# Fitting a minibinder to a bacterial thioesterase superfamily protein

How do you grip a surface that offers only small nonpolar side chains, some exposed backbone and a scattering of acids? That is the problem posed by this site on a bacterial thioesterase superfamily protein, where the end of a helix lies beside a strand, flanked by acidic loops. A binder has to cover the nonpolar surface while compensating any polar groups it takes away from water.

Here a 90-residue minibinder goes through trials chosen by a script, each made on the best design so far, the current lead. All structures and binding outcomes come from computational prediction, and none is a measurement.

The target sequence: MSAIQDLYAPEYSHCWGCGAAHPYGLHLKSYLSDDHAYCYCHHTPDAVYTGGVPDNLYGGFIAMLFDCHGTAAAAALYLAAHEEELTAESLQRFITAHLEVDYLAPTPMGVELEIRAYPVEVTDRKVILSLELHCGERITARGKMVAVKHRRPAAE

The starting binder: QDEAEFEITEDSSEEELFEIARRLEAAIEAELRELLARGEGGDDEAAIERIERLRRRIAFIRVLKDRNILRRFLRRLIERFREFRREASQ

Folding the sequences together gives this model.
């Protein structure tokens, strides 16, 4: 199964967080679940990304995980809502219109994290998501994203 | 009969579509219960997997907020369920 970000058009593959073509980026990889009910991404942050105390992950890094994973998830879940196969040809670009992050507990450094994105609402032009940051059995942050379909007419 | 139970038209409202979805969900659950009660051999295992996938897919309807998306999604699920029933009766 291909990661969602690997299906992005080349001109949209340069995000430092998740762009497959960024030479120095994190290359985050997100996947649609087998039942098409949610999307997930696993990542172990590099030790350099500490917050105010060395044992805890920087809160801004969590927001970046939610932003990158969320827009990928929006694209995949939009296709799932239309019963369309997830391919490079079918994938439509979504961009963040709104992101909220609730920090529920410190996220320890050195742990493989799972970011999950669940659909809350799907319309023709918009996907609203809920996001969870899992650290083992514990959820340390939650998010909400409004992702909107990117229109190409501006790129004429 | 099957036609009247899951009838969808271009004029169906969102509320009518959600009601049809609830009936479809109940029918899928009934088929799953029947298979679990009488499951025999590998053919039953494959049928159980197919009907469980339909059950998980129909739960997705709760997030569809566009009538045209909802109608298209539901029509496809109904057709897959009718195919399942047709094949299971052979």
């Amino acid at each position: 199964m291909s990661a969602i970000q690997d299906l992005y058009a080349p001109e949209y593959s340069h995000c430092w967080g998740c762009g497959a073509a960024h030479p120095y980026g994190l290359h985050l990889k997100s996947y649609l679940s087998d039942d098409h009910a949610y999307c997930y991404c696993h990542h172990t942050p590099d030790a350099v990304y500490t917050g105010g105390v060395p044992d805890n992950l920087y809160g801004g890094f969590i927001a970046m995980l939610f932003d990158c994973h969320g827009t990928a998830a929006a694209a995949a879940l939009y296709l799932a809502a239309h019963e369309e196969e997830l391919t490079a040809e079918s994938l439509q670009r979504f961009i963040t219109a709104h992101l909220e992050v609730d920090y529920l507990a410190p996220t320890p450094m050195g742990v493989e994290l799972e970011i999950r994105a669940y659909p809350v609402e799907v319309t023709d032009r918009k996907v609203i998501l809920s996001l969870e940051l899992h650290c083992g059995e514990r959820i340390t942050a939650r998010g909400k994203m409004v992702a909107v379909k990117h229109r190409r007419p501006a790129a004429e | 009969q099957d036609e009247a139970e899951f009838e969808i038209t271009e004029d169906s409202s969102e509320e009518e579509l959600f009601e049809i979805a609830r009936r479809l969900e109940a029918a899928i659950e009934a088929e799953l219960r029947e298979l679990l009660a009488r499951g025999e051999g590998g053919d039953d295992e494959a049928a159980i997997e197919r009907i469980e996938r339909l059950r998980r897919r129909i739960a997705f309807i709760r997030v569809l907020k566009d009538r045209n998306i909802l109608r298209r999604f539901l029509r496809r699920l109904i057709e897959r369920f009718r195919e399942f029933r047709r094949e299971a009766s052979q």

## Helix 2 and the loop that follows it

The binder meets the target with helices 2 and 3 and the loop between them. Its Glu49, on helix 2, has no lasting contact with the target. Would Glu49→Ala make the binder better? Probably not; predicted binding looks unchanged. Alanine finds no partner either, as expected outside the interface, and the starting design remains the current lead.

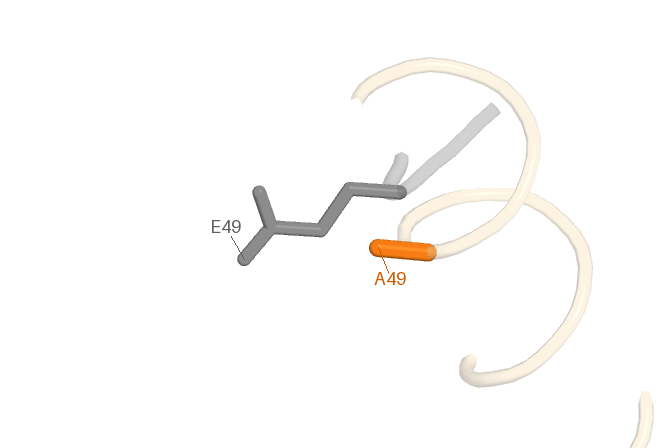
Glu49→Ala, with the old side chain in gray and the new in orange; target residues, blue in other close-ups, are too distant to appear. Each close-up shows one of several predicted models, with close polar atoms joined by dashes; the text follows the consensus of the predictions, so the two can differ.

Binder Leu64, in the loop, rests against target Ala81. Does Leu64→Ile gain or lose affinity? It is predicted to gain, and becomes the current lead. Isoleucine still touches Ala81, while binder Phe60 now reaches target Leu77 and binder Phe73 reaches target Ala81. Moving the side chain's branch closer to the backbone may let both helices settle more snugly.

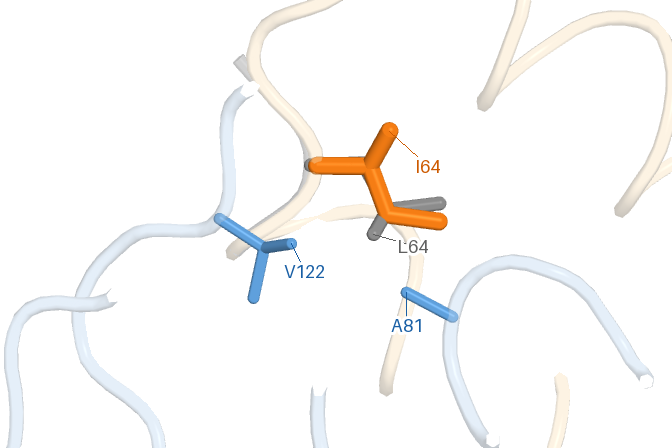
Leu64→Ile beside target Ala81 and Val122.

Binder Arg53 hydrogen-bonds to the backbone of target Asp34, and binder Asp66 grazes target Val122, Thr123 and Asp124. Is the binder worse after Arg53→Val + Asp66→Glu? Yes, it is predicted to bind far worse, and the pair is dropped. No reliable bound arrangement emerges. Losing the hydrogen bond or lengthening the loop's acid could be responsible, but this trial cannot separate them.

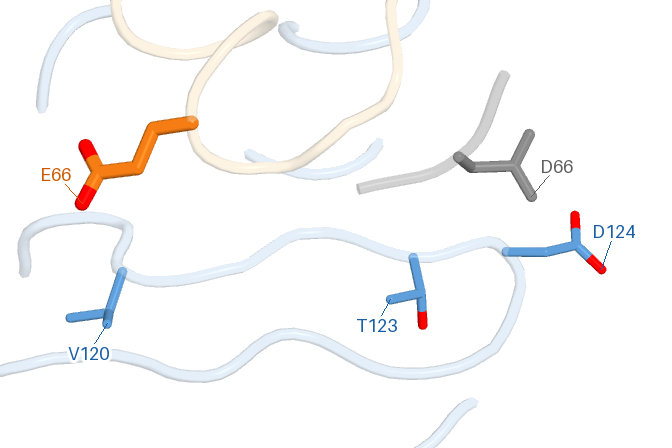
Asp66→Glu, overlaid on the earlier design's pose, near target Val120, Thr123 and Asp124.

Binder Phe60 covers a nonpolar patch formed by target Leu77, Ala80, Ala81 and Pro119. Does Phe60→Met enhance affinity? No, computed affinity is comparable, so the current lead keeps phenylalanine. Methionine touches only the two alanines, and binder Arg57 loses its hydrogen bond to the backbone of target Ala80. Helix 3 may make up the difference: its Arg76 gains a salt bridge to target Glu84, and its Arg80 packs against target Glu83.

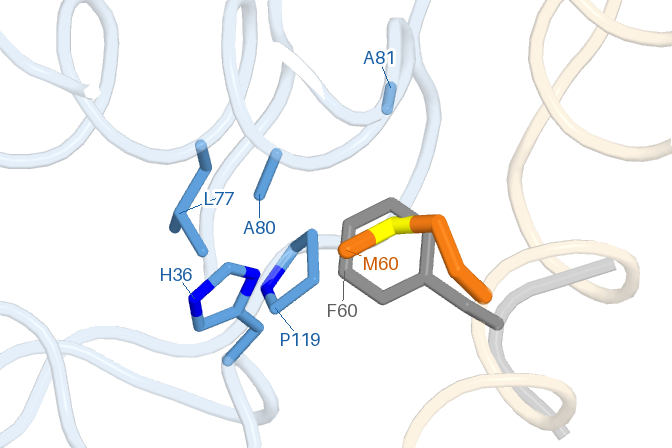
Phe60→Met among target His36, Leu77, Ala80, Ala81 and Pro119.

## Along helix 3

Binder Ile69 nestles against target Ala81, His82 and Thr123, while binder Arg80 forms a salt bridge with target Glu83. How does Ile69→Val + Arg80→His affect the favorability of binding? In the prediction it falls steeply, and neither substitution is kept. The binder can no longer be placed with confidence. Valine offers less packing surface, and histidine is shorter than arginine and mostly uncharged, so either could contribute.

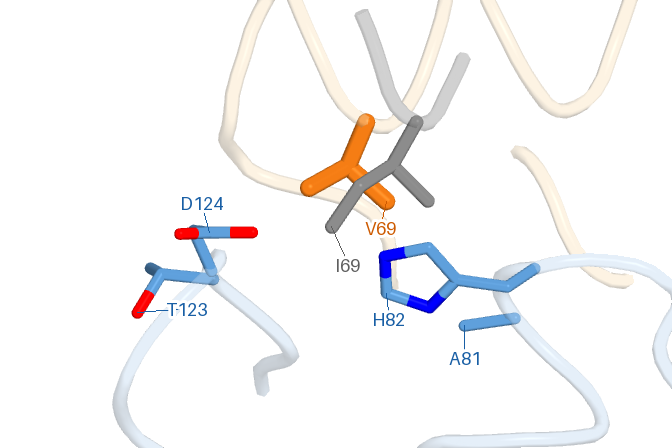
Ile69→Val with target Ala81, His82, Thr123 and Asp124.

The binder's own Leu77 only brushes target Glu83. Does Leu77→Gln help or hurt? It helps predicted binding, and this variant becomes the current lead. Glutamine donates a hydrogen bond to Glu83, although binder Arg56 stops packing against target Asp35. The likely gain comes from replacing a hydrocarbon, which offers a carboxylate little, with an amide that can pair with it.

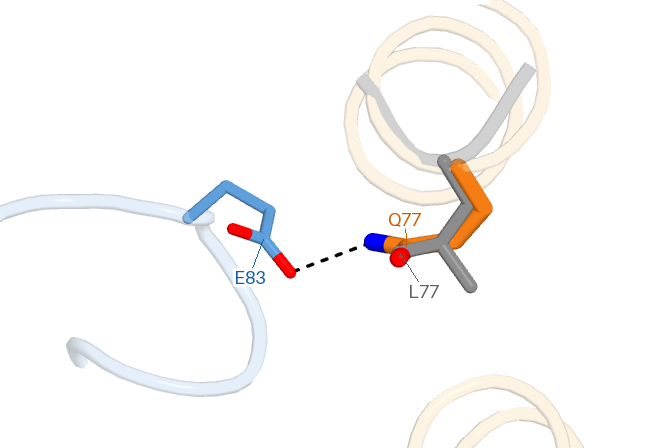
Binder Leu77→Gln next to target Glu83.

## The nonpolar patch and its polar borders

Binder Phe60 still lies across target Leu77, Ala80, Ala81 and Pro119. Would Phe60→Lys improve the binder? Probably not; it looks far worse in the prediction and is set aside. The modelled complex has no dependable pose. Since flexible methionine is tolerated here, the trouble is probably the cost of burying a charge, more than the loss of the ring.

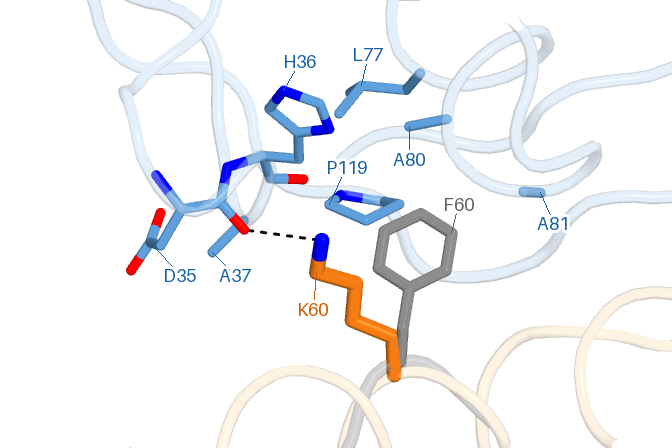
Phe60→Lys with target Asp35, His36, Ala37, Leu77, Ala80, Ala81 and Pro119.

In the binder's loop, Asp66 makes only glancing contact with target Val122, Thr123 and Asp124. Does Asp66→Asn gain or lose affinity? It loses a great deal of predicted affinity, so aspartate stays. Asparagine still skims Val122 and Asp124, and binder Ile69 comes away from target Thr123. These small shifts do not explain so large a drop. Aspartate may help shape the binder's loop, though that is conjecture.

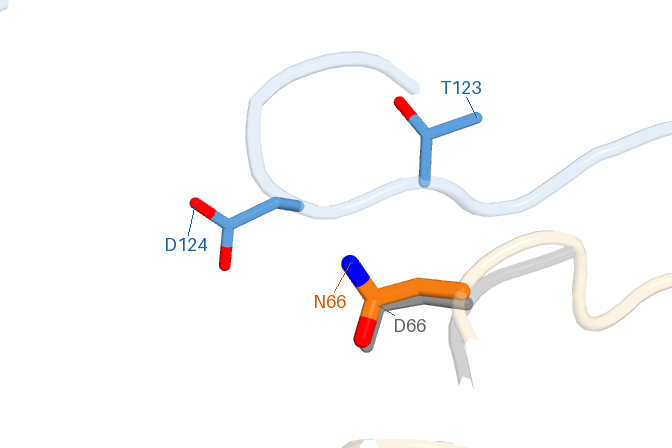
Asp66→Asn near target Thr123 and Asp124.

Binder Arg57 leans on target His36, hydrogen-bonds to the backbone of target Ala80 and forms a salt bridge with target Glu83. Binder Phe73 lies against target Ala81 and Glu83. Is the binder worse after Arg57→Tyr + Phe73→Leu? Yes, modelled binding is far worse, and the current lead stands. The variant finds no convincing placement. It gives up a positive charge and shrinks a packing side chain at once, so the blame cannot be assigned.

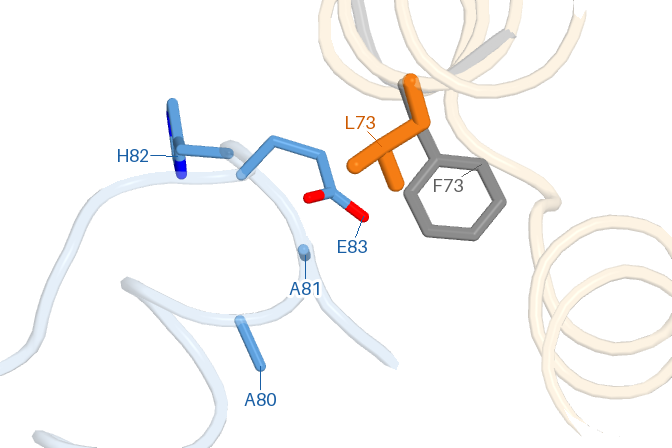
Phe73→Leu, overlaid on the earlier design's pose, with target Ala80, Ala81, His82 and Glu83.

Binder Arg57 thus still links target His36, Ala80 and Glu83. Does Arg57→Ser enhance affinity? No, computed affinity is greatly diminished, and arginine stays. Serine makes none of those contacts and merely grazes target Asp35. The losses spread: binder Phe60 leaves target Leu77, binder Ile69 leaves target Thr123, and binder Arg72 loses a hydrogen bond to the backbone of target His82. Arginine's reach and charge seem to help seat the whole interface.

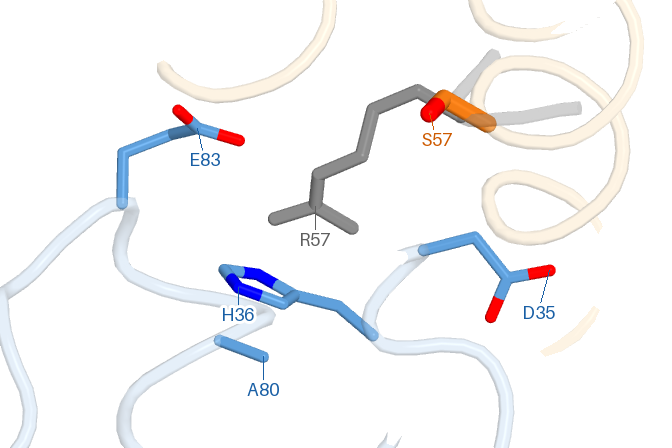
Arg57→Ser with target Asp35, His36, Ala80 and Glu83.

## Around the end of the target helix

Binder Ile69 spans Ala81 and His82 on the target's helix and Thr123 on its strand. What does Ile69→Leu do to the favorability of binding? It is predicted to drop sharply, so isoleucine is retained. Leucine holds the helix contacts but misses Thr123. Binder Arg72 loses its hydrogen bond to target His82 and a salt bridge to target Glu84, though binder Arg56 regains target Asp35. Because the two side chains are isomers, shape is the likely cause.

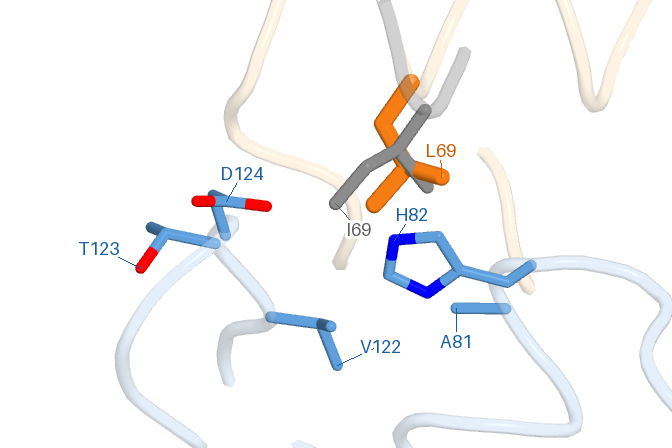
Ile69→Leu among target Ala81, His82, Val122, Thr123 and Asp124.

Farther along helix 3, binder Arg80 pairs with target Glu83. Does Arg80→Met help or hurt? It hurts predicted binding and is not carried forward. Methionine makes no persistent target contact, and binder Phe73 slips off target Ala81. A long side chain is apparently not enough here without the positive charge.

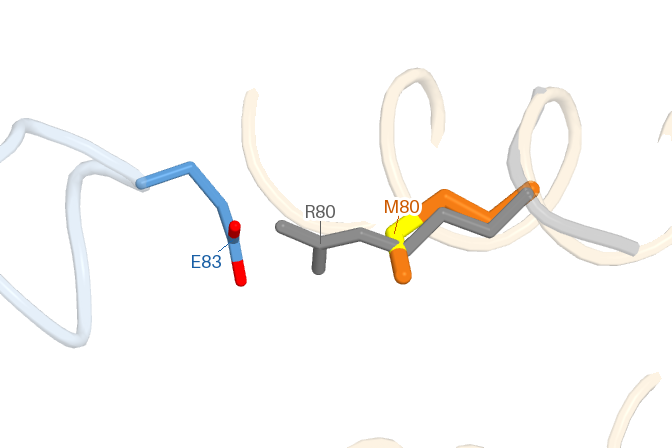
Binder Arg80→Met near target Glu83.

Binder Phe60 sits on target Leu77, Ala80, Ala81 and Pro119. One turn along, binder Val63 touches target Pro119 and Val120 and shares a backbone hydrogen bond with target Val122. Would Phe60→Met + Val63→Ala make the binder better? Probably, yes; predicted binding improves, and the pair enters the current lead.

Both new residues keep their predecessors' contacts. Binder Arg53 and Arg56 now pack against target Asp35, and binder Arg57 trades its hydrogen bond to target Ala80 for one to target His36. Methionine alone made little difference in an earlier design, so the smaller alanine may let helix 2 seat more closely. Alanine is not tested alone, however, and the credit belongs to the pair.

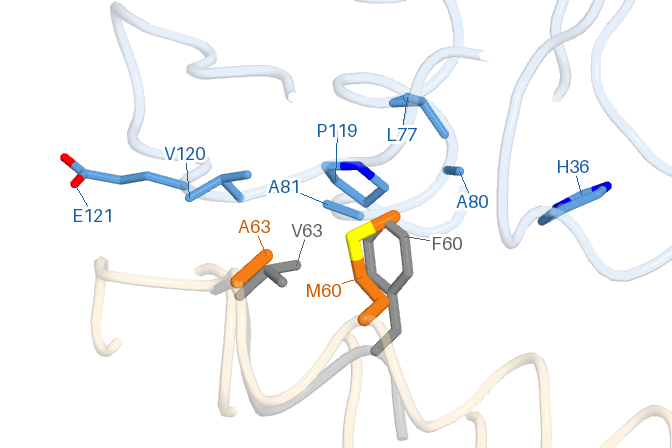
Phe60→Met + Val63→Ala with target His36, Leu77, Ala80, Ala81, Pro119, Val120 and Glu121.

Binder Arg76 lies along target Glu83. Does Arg76→Ile gain or lose affinity? It is predicted to lose affinity, and arginine remains. Isoleucine still touches Glu83, but binder Met60 loses contact with target Leu77. A positive side chain probably suits this acidic loop better, and isoleucine's branching is also less favorable in a helix.

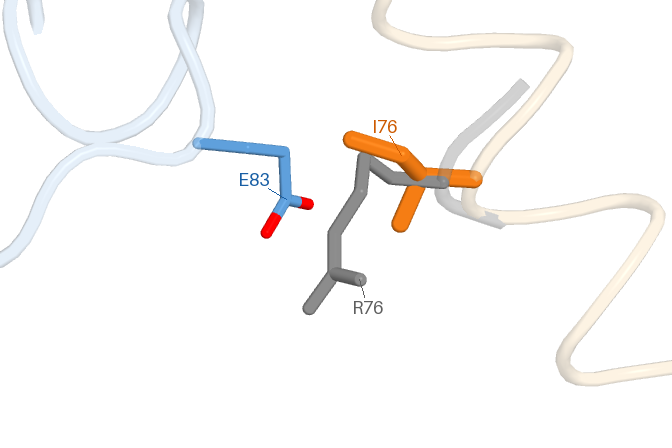
Arg76→Ile beside target Glu83.

## The target strand and its neighbors

Binder Lys65 rests on target Glu121 and makes a backbone hydrogen bond with target Val122, while binder Asp66 lightly touches target Val122 and Asp124. Is the binder worse after Lys65→Met + Asp66→Asn? Yes, it is predicted to bind far worse, and both are discarded. Methionine preserves lysine's contacts and asparagine still grazes Asp124, so the contacts explain little. Asp66→Asn was very costly alone and could account for the result, leaving methionine's effect unknown.

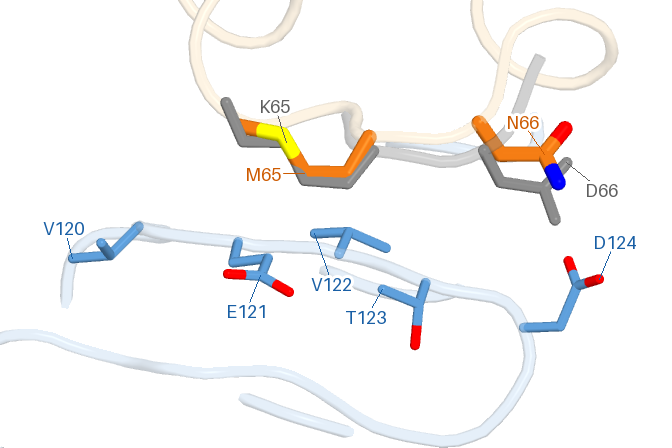
Lys65→Met + Asp66→Asn along target Val120 through Asp124.

Next door, binder Ile64 presses on target Ala81. Does Ile64→Phe enhance affinity? No, expected affinity is much diminished, and isoleucine stays. No trustworthy pose is found. With leucine workable and isoleucine better, the space appears to suit a compact aliphatic group, and a rigid ring is probably too bulky.

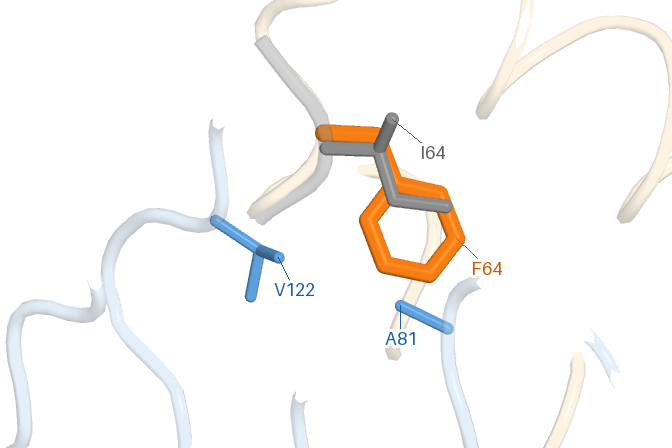
Ile64→Phe with target Ala81 and Val122.

Binder Arg57 now packs against and hydrogen-bonds to target His36, while keeping its salt bridge to target Glu83. How does Arg57→Phe affect the favorability of binding? In the prediction it goes down a long way, so the current lead is unchanged. The complex has no well-defined arrangement. A ring might pack against histidine, but it cannot replace arginine's polar bonds. Taken with the serine and tyrosine variants, this suggests that the position needs both length and charge.

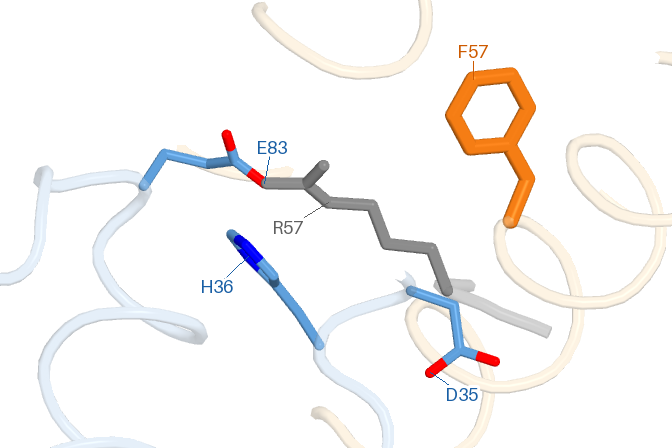
Arg57→Phe, overlaid on the earlier design's pose, with target Asp35, His36 and Glu83.

Binder Ala63 tucks against target Pro119 and Val120, its backbone bonded to that of target Val122. Does Ala63→Tyr help or hurt? It hurts predicted binding badly and is rejected. Tyrosine keeps the local contacts, but binder Arg53 loses its packing on target Asp35, and binder Met60 loses target Leu77. The hydrogen bond from binder Arg57 switches from target His36 back to target Ala80. Bulk here plausibly nudges helix 2 out of its seat.

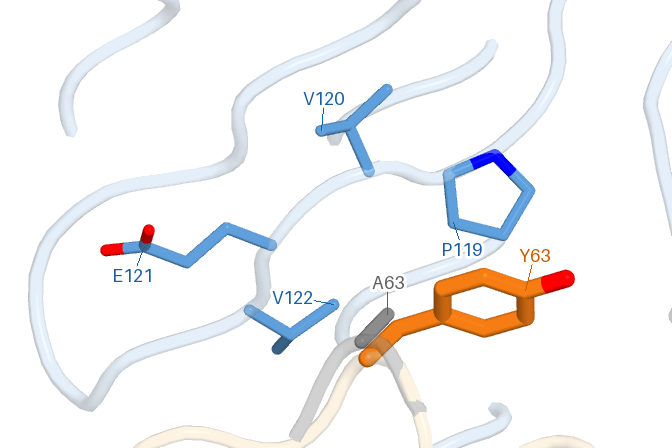
Ala63→Tyr against target Pro119, Val120, Glu121 and Val122.

## The interface as a whole

The best design carries Phe60→Met + Val63→Ala + Leu64→Ile + Leu77→Gln. It is predicted to bind far better than the starting binder, with a confidently modelled interface.

Its sequence: QDEAEFEITEDSSEEELFEIARRLEAAIEAELRELLARGEGGDDEAAIERIERLRRRIAMIRAIKDRNILRRFLRRQIERFREFRREASQ

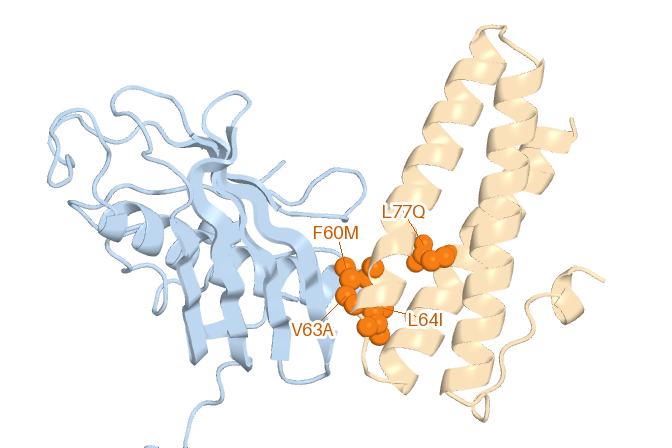
The final complex, with the target in pale blue, the binder in pale orange and the side chains that differ from the start as orange spheres.

Over the nonpolar patch of target Leu77, Ala80, Ala81 and Pro119, the predictions favor closely fitted nonpolar side chains. On the binder, that means methionine or phenylalanine at 60 and a small residue at 63, with Met60 and Ala63 the best pairing tried. Isoleucine is preferred to leucine at both 64 and 69, and Phe73 completes the packing around target Ala81. The backbones of binder residues 63 and 65 hold the strand through hydrogen bonds to target Val122.

Around that center, the predictions favor positive charges and hydrogen-bond donors, above all near target Glu83, which is met by binder Arg57, Arg76, Gln77 and Arg80. Binder Arg53 and Arg56 cover target Asp35, and binder Arg72 bonds to the backbone of target His82. The predictions argue against a lysine at binder position 60, aromatic bulk at 63 or 64, and uncharged replacements for the arginines at 57, 76 and 80. They also favor keeping binder Asp66, however little of the target it touches.